Designing a nanobody against a T9SS type A sorting domain-containing protein

Target, the T9SS type A sorting domain-containing protein from Flavobacteriales bacterium: MRTEKLLLSSDGTKMFLGGKGASTTTLPELLGVYPNPTKGEIYVTYQLPEGAEQGRLELRDLLGRPLLNKSLSGSGGIVDLSQRRLSPGTVVLMLYADDINVAHTKLVVLR

Starting nanobody (both chains are numbered sequentially): DVQLVESGGGLVQPGGSLRLSCAASESTLSNYIVAWYRQGPGEQRELVAVINSYGSTFYADSVKGRFTISRDNAKNMVYLLMSNLRPEDTAVYYCNRDGREPWGQGTQVTVSS

Modelled complex:
């Protein structure tokens, strides 16, 4: 198991510390939502980066209006948001680790 | 950008088993969240199972306890082991990254007595 520190970009591009000529290897995806598109079921999988102590999930619509802000009780797992009633359209999901935005993804909600 | 290819489908009797495979042609799967979907005749694709880049899994209620999603990063593969198959599992099965185009051709699973 490697224990090297990695710098992560929000688009999943992996960067090594000090990396002139750094690999274009994609970084592990930290956030996903399924199914996408959805007709009502909303499952979010997340993983906080190594060493992070607190996680938070934030949802916003495309106008930037907040829809949900949820503290995450573990360093990785599944969150069931199916009971949320979201309007049709695109929702942006943002994952925070220790108050740093570490990933985002989009969910398309169908009627 | 990432092309995924499904294989391992076939005709099987109820109660039988199959293992489906998901391969990437030119990319490493180990960094991706990969999902299996299925689409029966005249139906929309539905989520079956998900495995994230760290190995955590999720299953639709209809397959929980019967299907297992796994990854083998050394072989750059994701698998769906289907056990105790039922006629209602008949569908074309797709592996995909977050619902993104392109979808593969899928692999047909037919469960029939």
């Amino acid at each position: 198991m490697r224990t090297e520190k990695l710098l992560l970009s929000s688009d999943g591009t992996k960067m090594f510390l000090g990396g002139k000529g750094a690999s274009t290897t994609t970084l592990p995806e930290l956030l996903g939502v399924y199914p996408n598109p959805t007709k009502g079921e909303i499952y979010v999988t997340y993983q906080l980066p190594e060493g992070a102590e607190q996680g938070r999930l934030e949802l916003r619509d495309l106008l930037g209006r907040p829809l949900l802000n949820k503290s995450l009780s573990g360093s990785g797992g599944i969150v069931d948001l199916s009971q949320r009633r979201l309007s049709p359209g695109t929702v942006v999901l943002m994952l925070y680790a220790d108050d740093i935005n570490v990933a985002h993804t989009k969910l398309v909600v169908l009627r | 950008d990432v092309q995924l290819v499904e294989s391992g489908g076939g005709l099987v009797q109820p109660g039988g088993s199959l293992r489906l495979s998901c391969a990437a042609s030119e990319s490493t799967l180990s960094n991706y969240i990969v999902a299996w979907y299925r689409q029966g005749p005249g139906e929309q694709r539905e989520l079956v199972a998900v495995i994230n880049s760290y190995g955590s899994t999720f299953y639709a209620d209809s397959v929980k306890g019967r299907f297992t999603i796994s990854r083998d990063n050394a072989k750059n593969m994701v698998y769906l082991l289907m056990s105790n198959l039922r006629p209602e599992d008949t569908a074309v099965y797709y592996c995909n990254r977050d619902g993104r185009e392109p979808w593969g051709q899928g692999t047909q699973v037919t469960v029939s007595s």

All structures and outcomes here come from computation, not from an assay.

Trial 1. Is p.Ile33Met, in the binder's CDR1, likely to gain or lose affinity over the starting design? Prediction: likely to lose it. Ile33 hydrogen-bonds through its backbone to target Glu29 and packs against Glu29, Tyr34 and Thr45. The methionine variant cannot be placed reliably, so its contacts offer no explanation. The starting design remains the current lead.

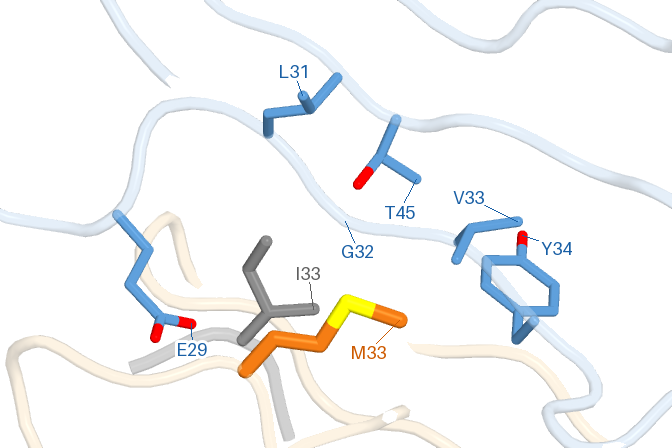
Binder edit p.Ile33Met (old side chain gray, new orange) with target Glu29, Tyr34 and Thr45 (blue). The close-ups each come from a single predicted structure, whose polar contacts are dashed; the text counts only contacts that most of the models share.

Trial 2. Imagine the current lead with only p.Phe58Leu, in CDR2. How would affinity compare? Prediction: roughly unchanged. Leucine meets target Tyr43 and Ile78 as phenylalanine does, suggesting that the ring is dispensable. The binder shifts, gaining contacts with target Glu41 and Tyr43 while its Asn31 loses packing. The edit is not kept.

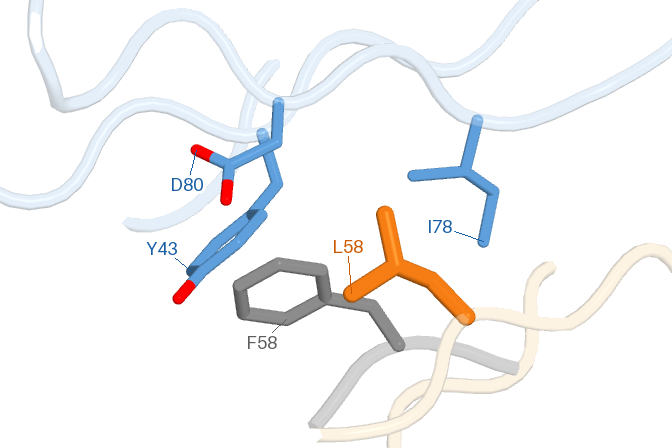
Edit p.Phe58Leu with target Tyr43 and Ile78.

Trial 3. Is it true that p.Asn31Ile in CDR1, together with p.Phe58Leu, would impair recognition? Prediction: no, recognition improves. Binder residue 31 gives up a hydrogen bond to target Thr26 but keeps its packing on Thr26, Leu27 and Pro28 and its backbone bond to Glu29. Binder Leu58 still meets target Tyr43 and Ile78. Since p.Phe58Leu alone is neutral, the gain probably reflects a nonpolar side chain suiting this target loop. Both edits are kept.

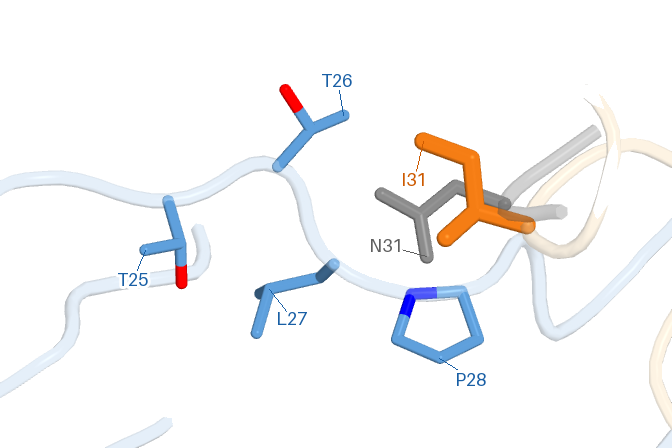
Edit p.Asn31Ile with target Thr26, Leu27 and Pro28.

Trial 4. What is the binding consequence of p.Ser53Ile, in CDR2? Prediction: reduced binding. Serine's hydrogen bond to the backbone of target Glu29 gives way to packing on Gln47. Contacts with target Tyr34, Pro35 and Lys39 are lost, and binder Asp61 approaches the like-charged target Glu41. These costs seem to outweigh the new packing, and the edit is dropped.

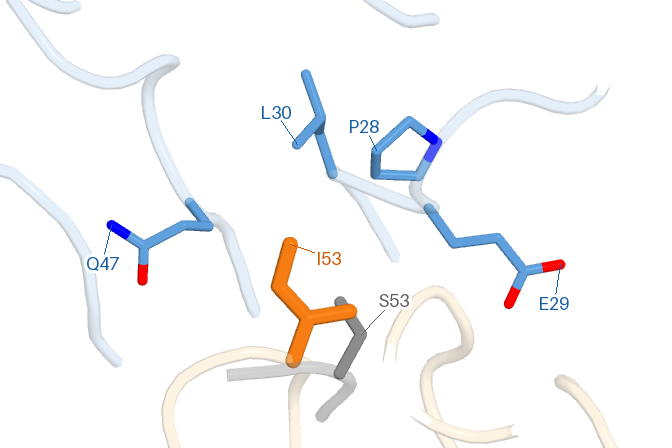
Edit p.Ser53Ile with target Glu29 and Gln47.

Trial 5. Suppose p.Ile31Val and p.Ile33Glu were present in CDR1. Would the binder be poorer? Prediction: yes. Both isoleucines make backbone bonds to target Glu29 and pack on nearby residues; the variant has no dependable placement. Glutamate may be repelled by Glu29, but the two edits cannot be separated. Neither is kept.

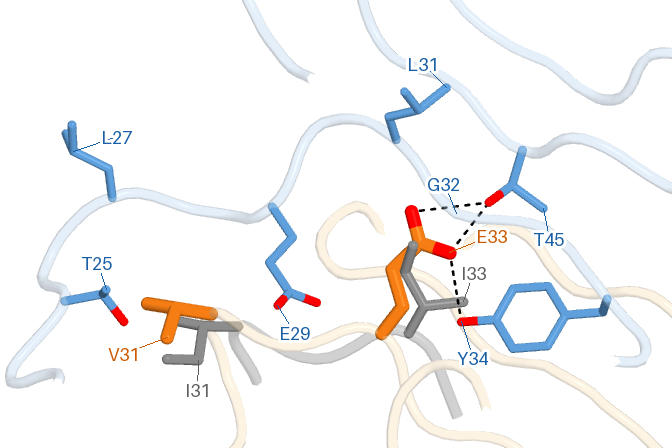
Edits p.Ile31Val and p.Ile33Glu with target Leu27, Glu29 and Tyr34.

Trial 6. Are p.Asn52Leu and p.Leu58Val, both in CDR2, likely to raise or lower affinity? Prediction: likely to lower it. In the current lead, Asn52 grazes target Thr45 and Tyr46, while Leu58 rests on target Tyr43 and Ile78. The variant's position is too uncertain to show which edit hurts. Both are dropped.

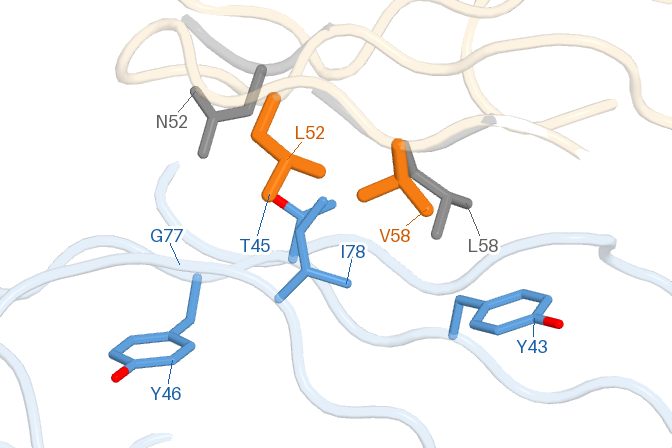
Edits p.Asn52Leu and p.Leu58Val, overlaid on the earlier pose, with target Tyr43, Thr45 and Ile78.

Trial 7. Imagine changing only p.Tyr54Gly, in CDR2. How would affinity compare? Prediction: much higher. Tyrosine packs on target Pro28, Leu30 and Gln47, whereas glycine only brushes Gln47. The binder resettles: its Asn52 packs on target Thr45 and hydrogen-bonds to the Tyr46 backbone, and its Ser53 meets target Pro28, although its Ile31 and Ala35 lose some packing. Removing the ring probably lets CDR2 sit closer to the target strand. The edit is kept.

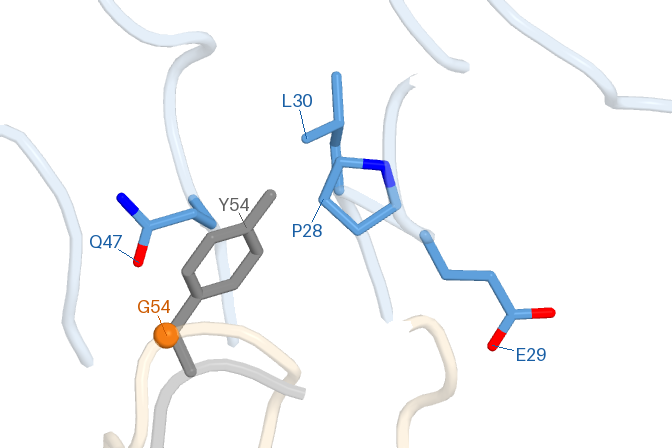
Edit p.Tyr54Gly with target Pro28, Leu30 and Gln47.

Trial 8. Is it true that p.Ala35Gln in CDR1 and p.Arg97Gln in CDR3 would impair recognition? Prediction: true, severely. Binder Ala35 lightly touches target Tyr34, and binder Arg97 forms a salt bridge with target Glu29. No reliable complex emerges for the variant. Lost charge pairing, added bulk or both could be responsible. Neither edit is kept.

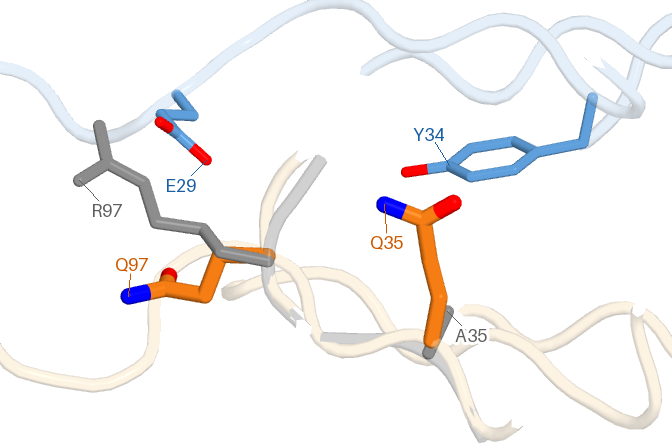
Edits p.Ala35Gln and p.Arg97Gln, overlaid on the earlier pose, with target Glu29 and Tyr34.

Trial 9. What do p.Asn52Pro and p.Ser53Arg, in CDR2, do to binding? Prediction: they greatly reduce it. Binder Asn52 hydrogen-bonds to target Thr45 and Tyr46, and binder Ser53 to the target Glu29 backbone. The variant cannot be positioned with confidence. Proline lacks asparagine's bonding groups and arginine may crowd the site, so either could matter. Both are dropped.

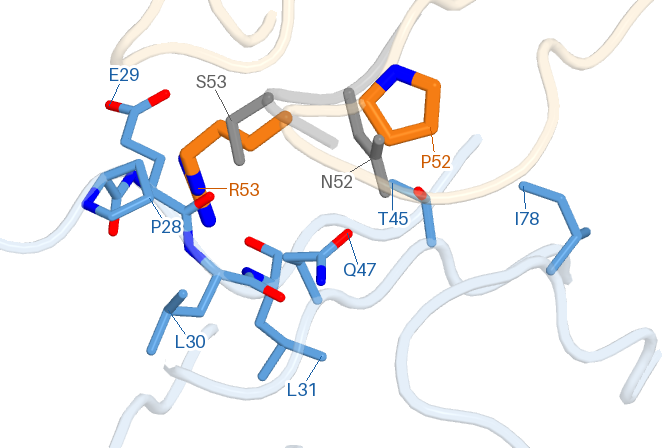
Edits p.Asn52Pro and p.Ser53Arg, overlaid on the earlier pose, with target Pro28, Glu29 and Thr45.

Trial 10. Suppose p.Ser53Ile were made in the current lead. Would the binder be poorer? Prediction: no, better. Serine's contact with target Pro28 and hydrogen bond to Glu29 are exchanged for packing on Glu29 and Gln47, and binder Ile31 regains target Thr26. The same edit loses in trial 4, when its neighbor is Tyr54, so Gly54 plausibly makes room for it. The edit is kept.

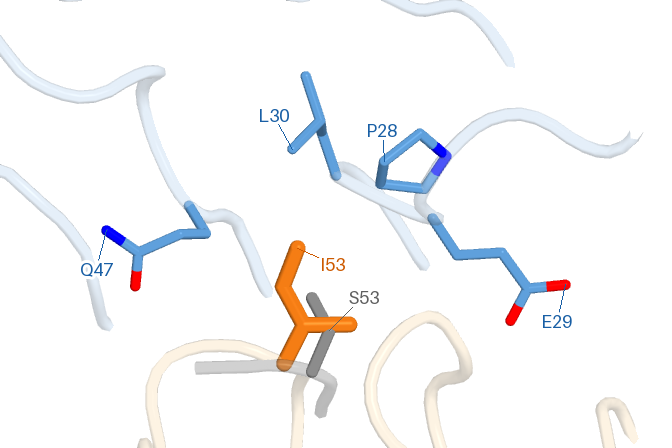
Edit p.Ser53Ile with target Pro28, Glu29 and Gln47.

Trial 11. Is the CDR2 variant p.Ile53Asn likely to gain or lose affinity? Prediction: likely to lose a great deal. Isoleucine packs against target Glu29 and Gln47, while asparagine merely skims these, Pro28 and Leu30. The side chains are similar in size, so shape and nonpolar surface appear to count. Ile53 stays.

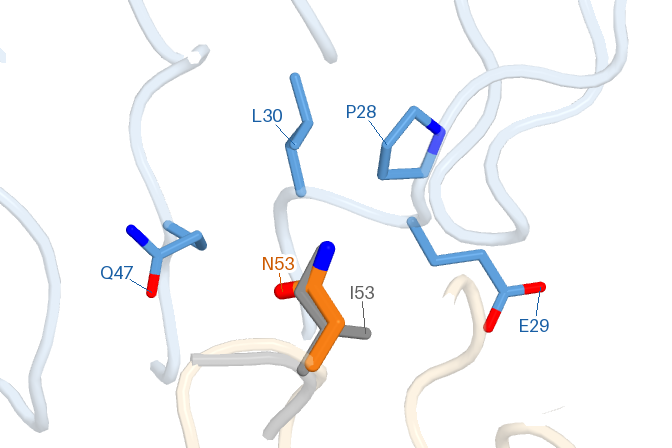
Edit p.Ile53Asn with target Glu29 and Gln47.

Trial 12. Imagine the current lead with only p.Ile33Met, in CDR1. How would affinity compare? Prediction: much lower. Methionine keeps the backbone bond to target Glu29 but trades Tyr34 for Leu30 and Gly32, and binder Asn52 stops packing on target Thr45. With trial 1, this suggests that the site prefers a compact, branched side chain to a long, flexible one. Ile33 stays.

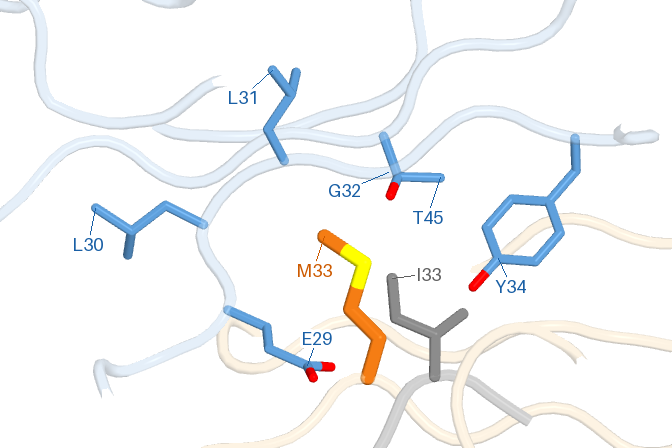
Edit p.Ile33Met with target Leu30, Gly32 and Tyr34.

Trial 13. Is it true that p.Ile33Tyr in CDR1 and p.Leu58Trp in CDR2 would impair recognition? Prediction: true, greatly. Binder Ile33 fits among target Glu29, Leu31, Tyr34 and Thr45, and binder Leu58 lies on target Tyr43. The variant's placement is unreliable; either large ring might overfill its site. Neither edit is kept.

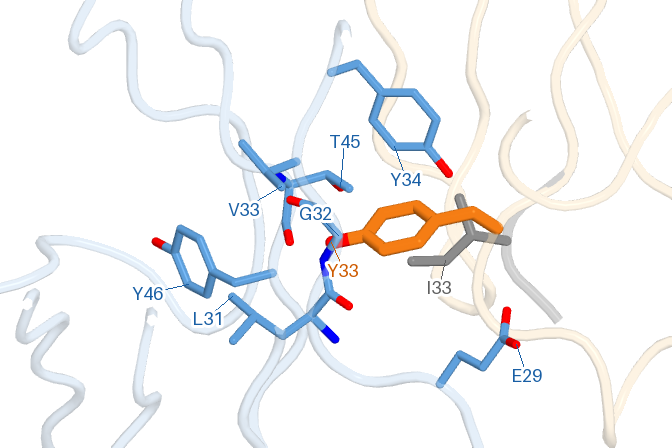
Edit p.Ile33Tyr, overlaid on the earlier pose, with target Leu31, Tyr34 and Thr45.

Trial 14. What is the binding consequence of p.Ile31Asn, which restores the original CDR1 residue? Prediction: sharply reduced binding. Asparagine retains target Pro28 and the Glu29 backbone bond but loses Thr26. The binder shifts, and its Ile53 no longer packs on target Glu29. This single edit supports the nonpolar preference inferred in trial 3. Ile31 stays.

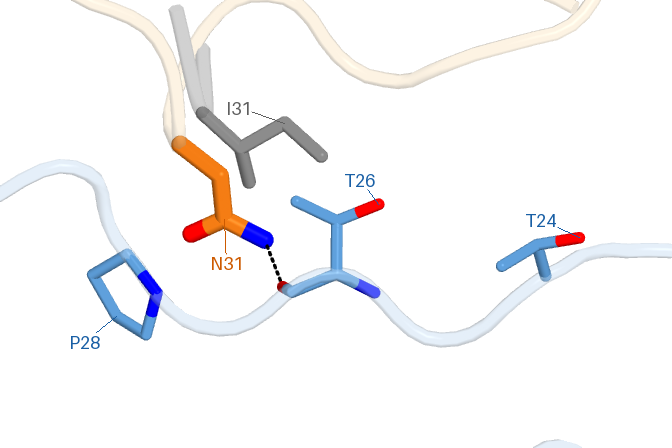
Edit p.Ile31Asn with target Thr26 and Pro28.

Trial 15. Suppose p.Gly54Phe in CDR2 and p.Asp98Asn in CDR3 were present. Would the binder be poorer? Prediction: yes, much poorer. The original residues only graze target Gln47 and Tyr34, respectively, and the variant yields no trustworthy complex. A penalty for a ring at position 54 would fit trial 7, but the lost charge may contribute. Both edits are dropped.

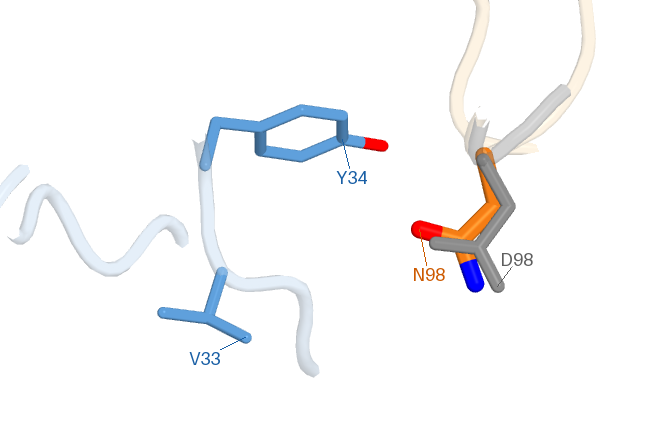
Edit p.Asp98Asn, overlaid on the earlier pose, with target Val33 and Tyr34.

Trial 16. Are p.Tyr32Ser in CDR1 and p.Gly54Ala in CDR2 likely to raise or lower affinity? Prediction: likely to lower it greatly. Tyrosine packs on target Thr26 and Glu29, whereas serine hardly reaches Glu29. Alanine gains packing on target Gln47, but binder Arg97 loses its salt bridge. The tyrosine may support that bridge, or the added methyl may displace CDR2. Neither edit is kept.

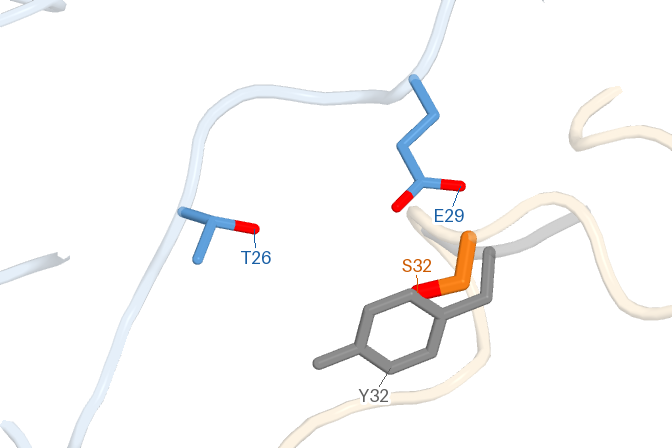
Edit p.Tyr32Ser with target Thr26 and Glu29.

The best design carries p.Asn31Ile, p.Ser53Ile, p.Tyr54Gly and p.Phe58Leu. Its interface is confidently modelled, and it is predicted to bind far better than the starting nanobody.

Final sequence: DVQLVESGGGLVQPGGSLRLSCAASESTLSIYIVAWYRQGPGEQRELVAVINIGGSTLYADSVKGRFTISRDNAKNMVYLLMSNLRPEDTAVYYCNRDGREPWGQGTQVTVSS

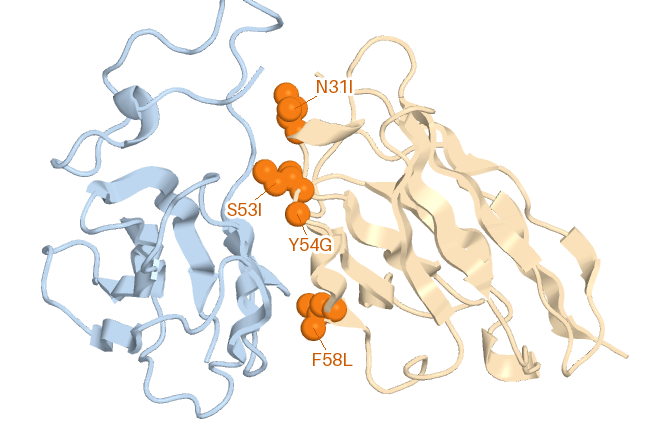
The final complex, with the target pale blue, the binder pale orange and changed side chains as orange spheres.

The predictions favor a binder that surrounds target Glu29, with backbone hydrogen bonds from Ile31 and Ile33, packing from Tyr32 and a salt bridge from Arg97. Along the target strands, binder Leu47 and Val50 cover Tyr34, binder Asn52 hydrogen-bonds to Thr45 and Tyr46, and binder Ser56 to Gly77. Branched, nonpolar isoleucine is favored at binder positions 31 and 33, and at 53 once 54 is glycine. Leucine suffices at 58, against target Tyr43.

They disfavor methionine at binder position 33, asparagine at 31 or 53, and a bulky ring at 54. Keeping binder Tyr32, Asn52 and Arg97 also looks prudent, although each is replaced only alongside another edit.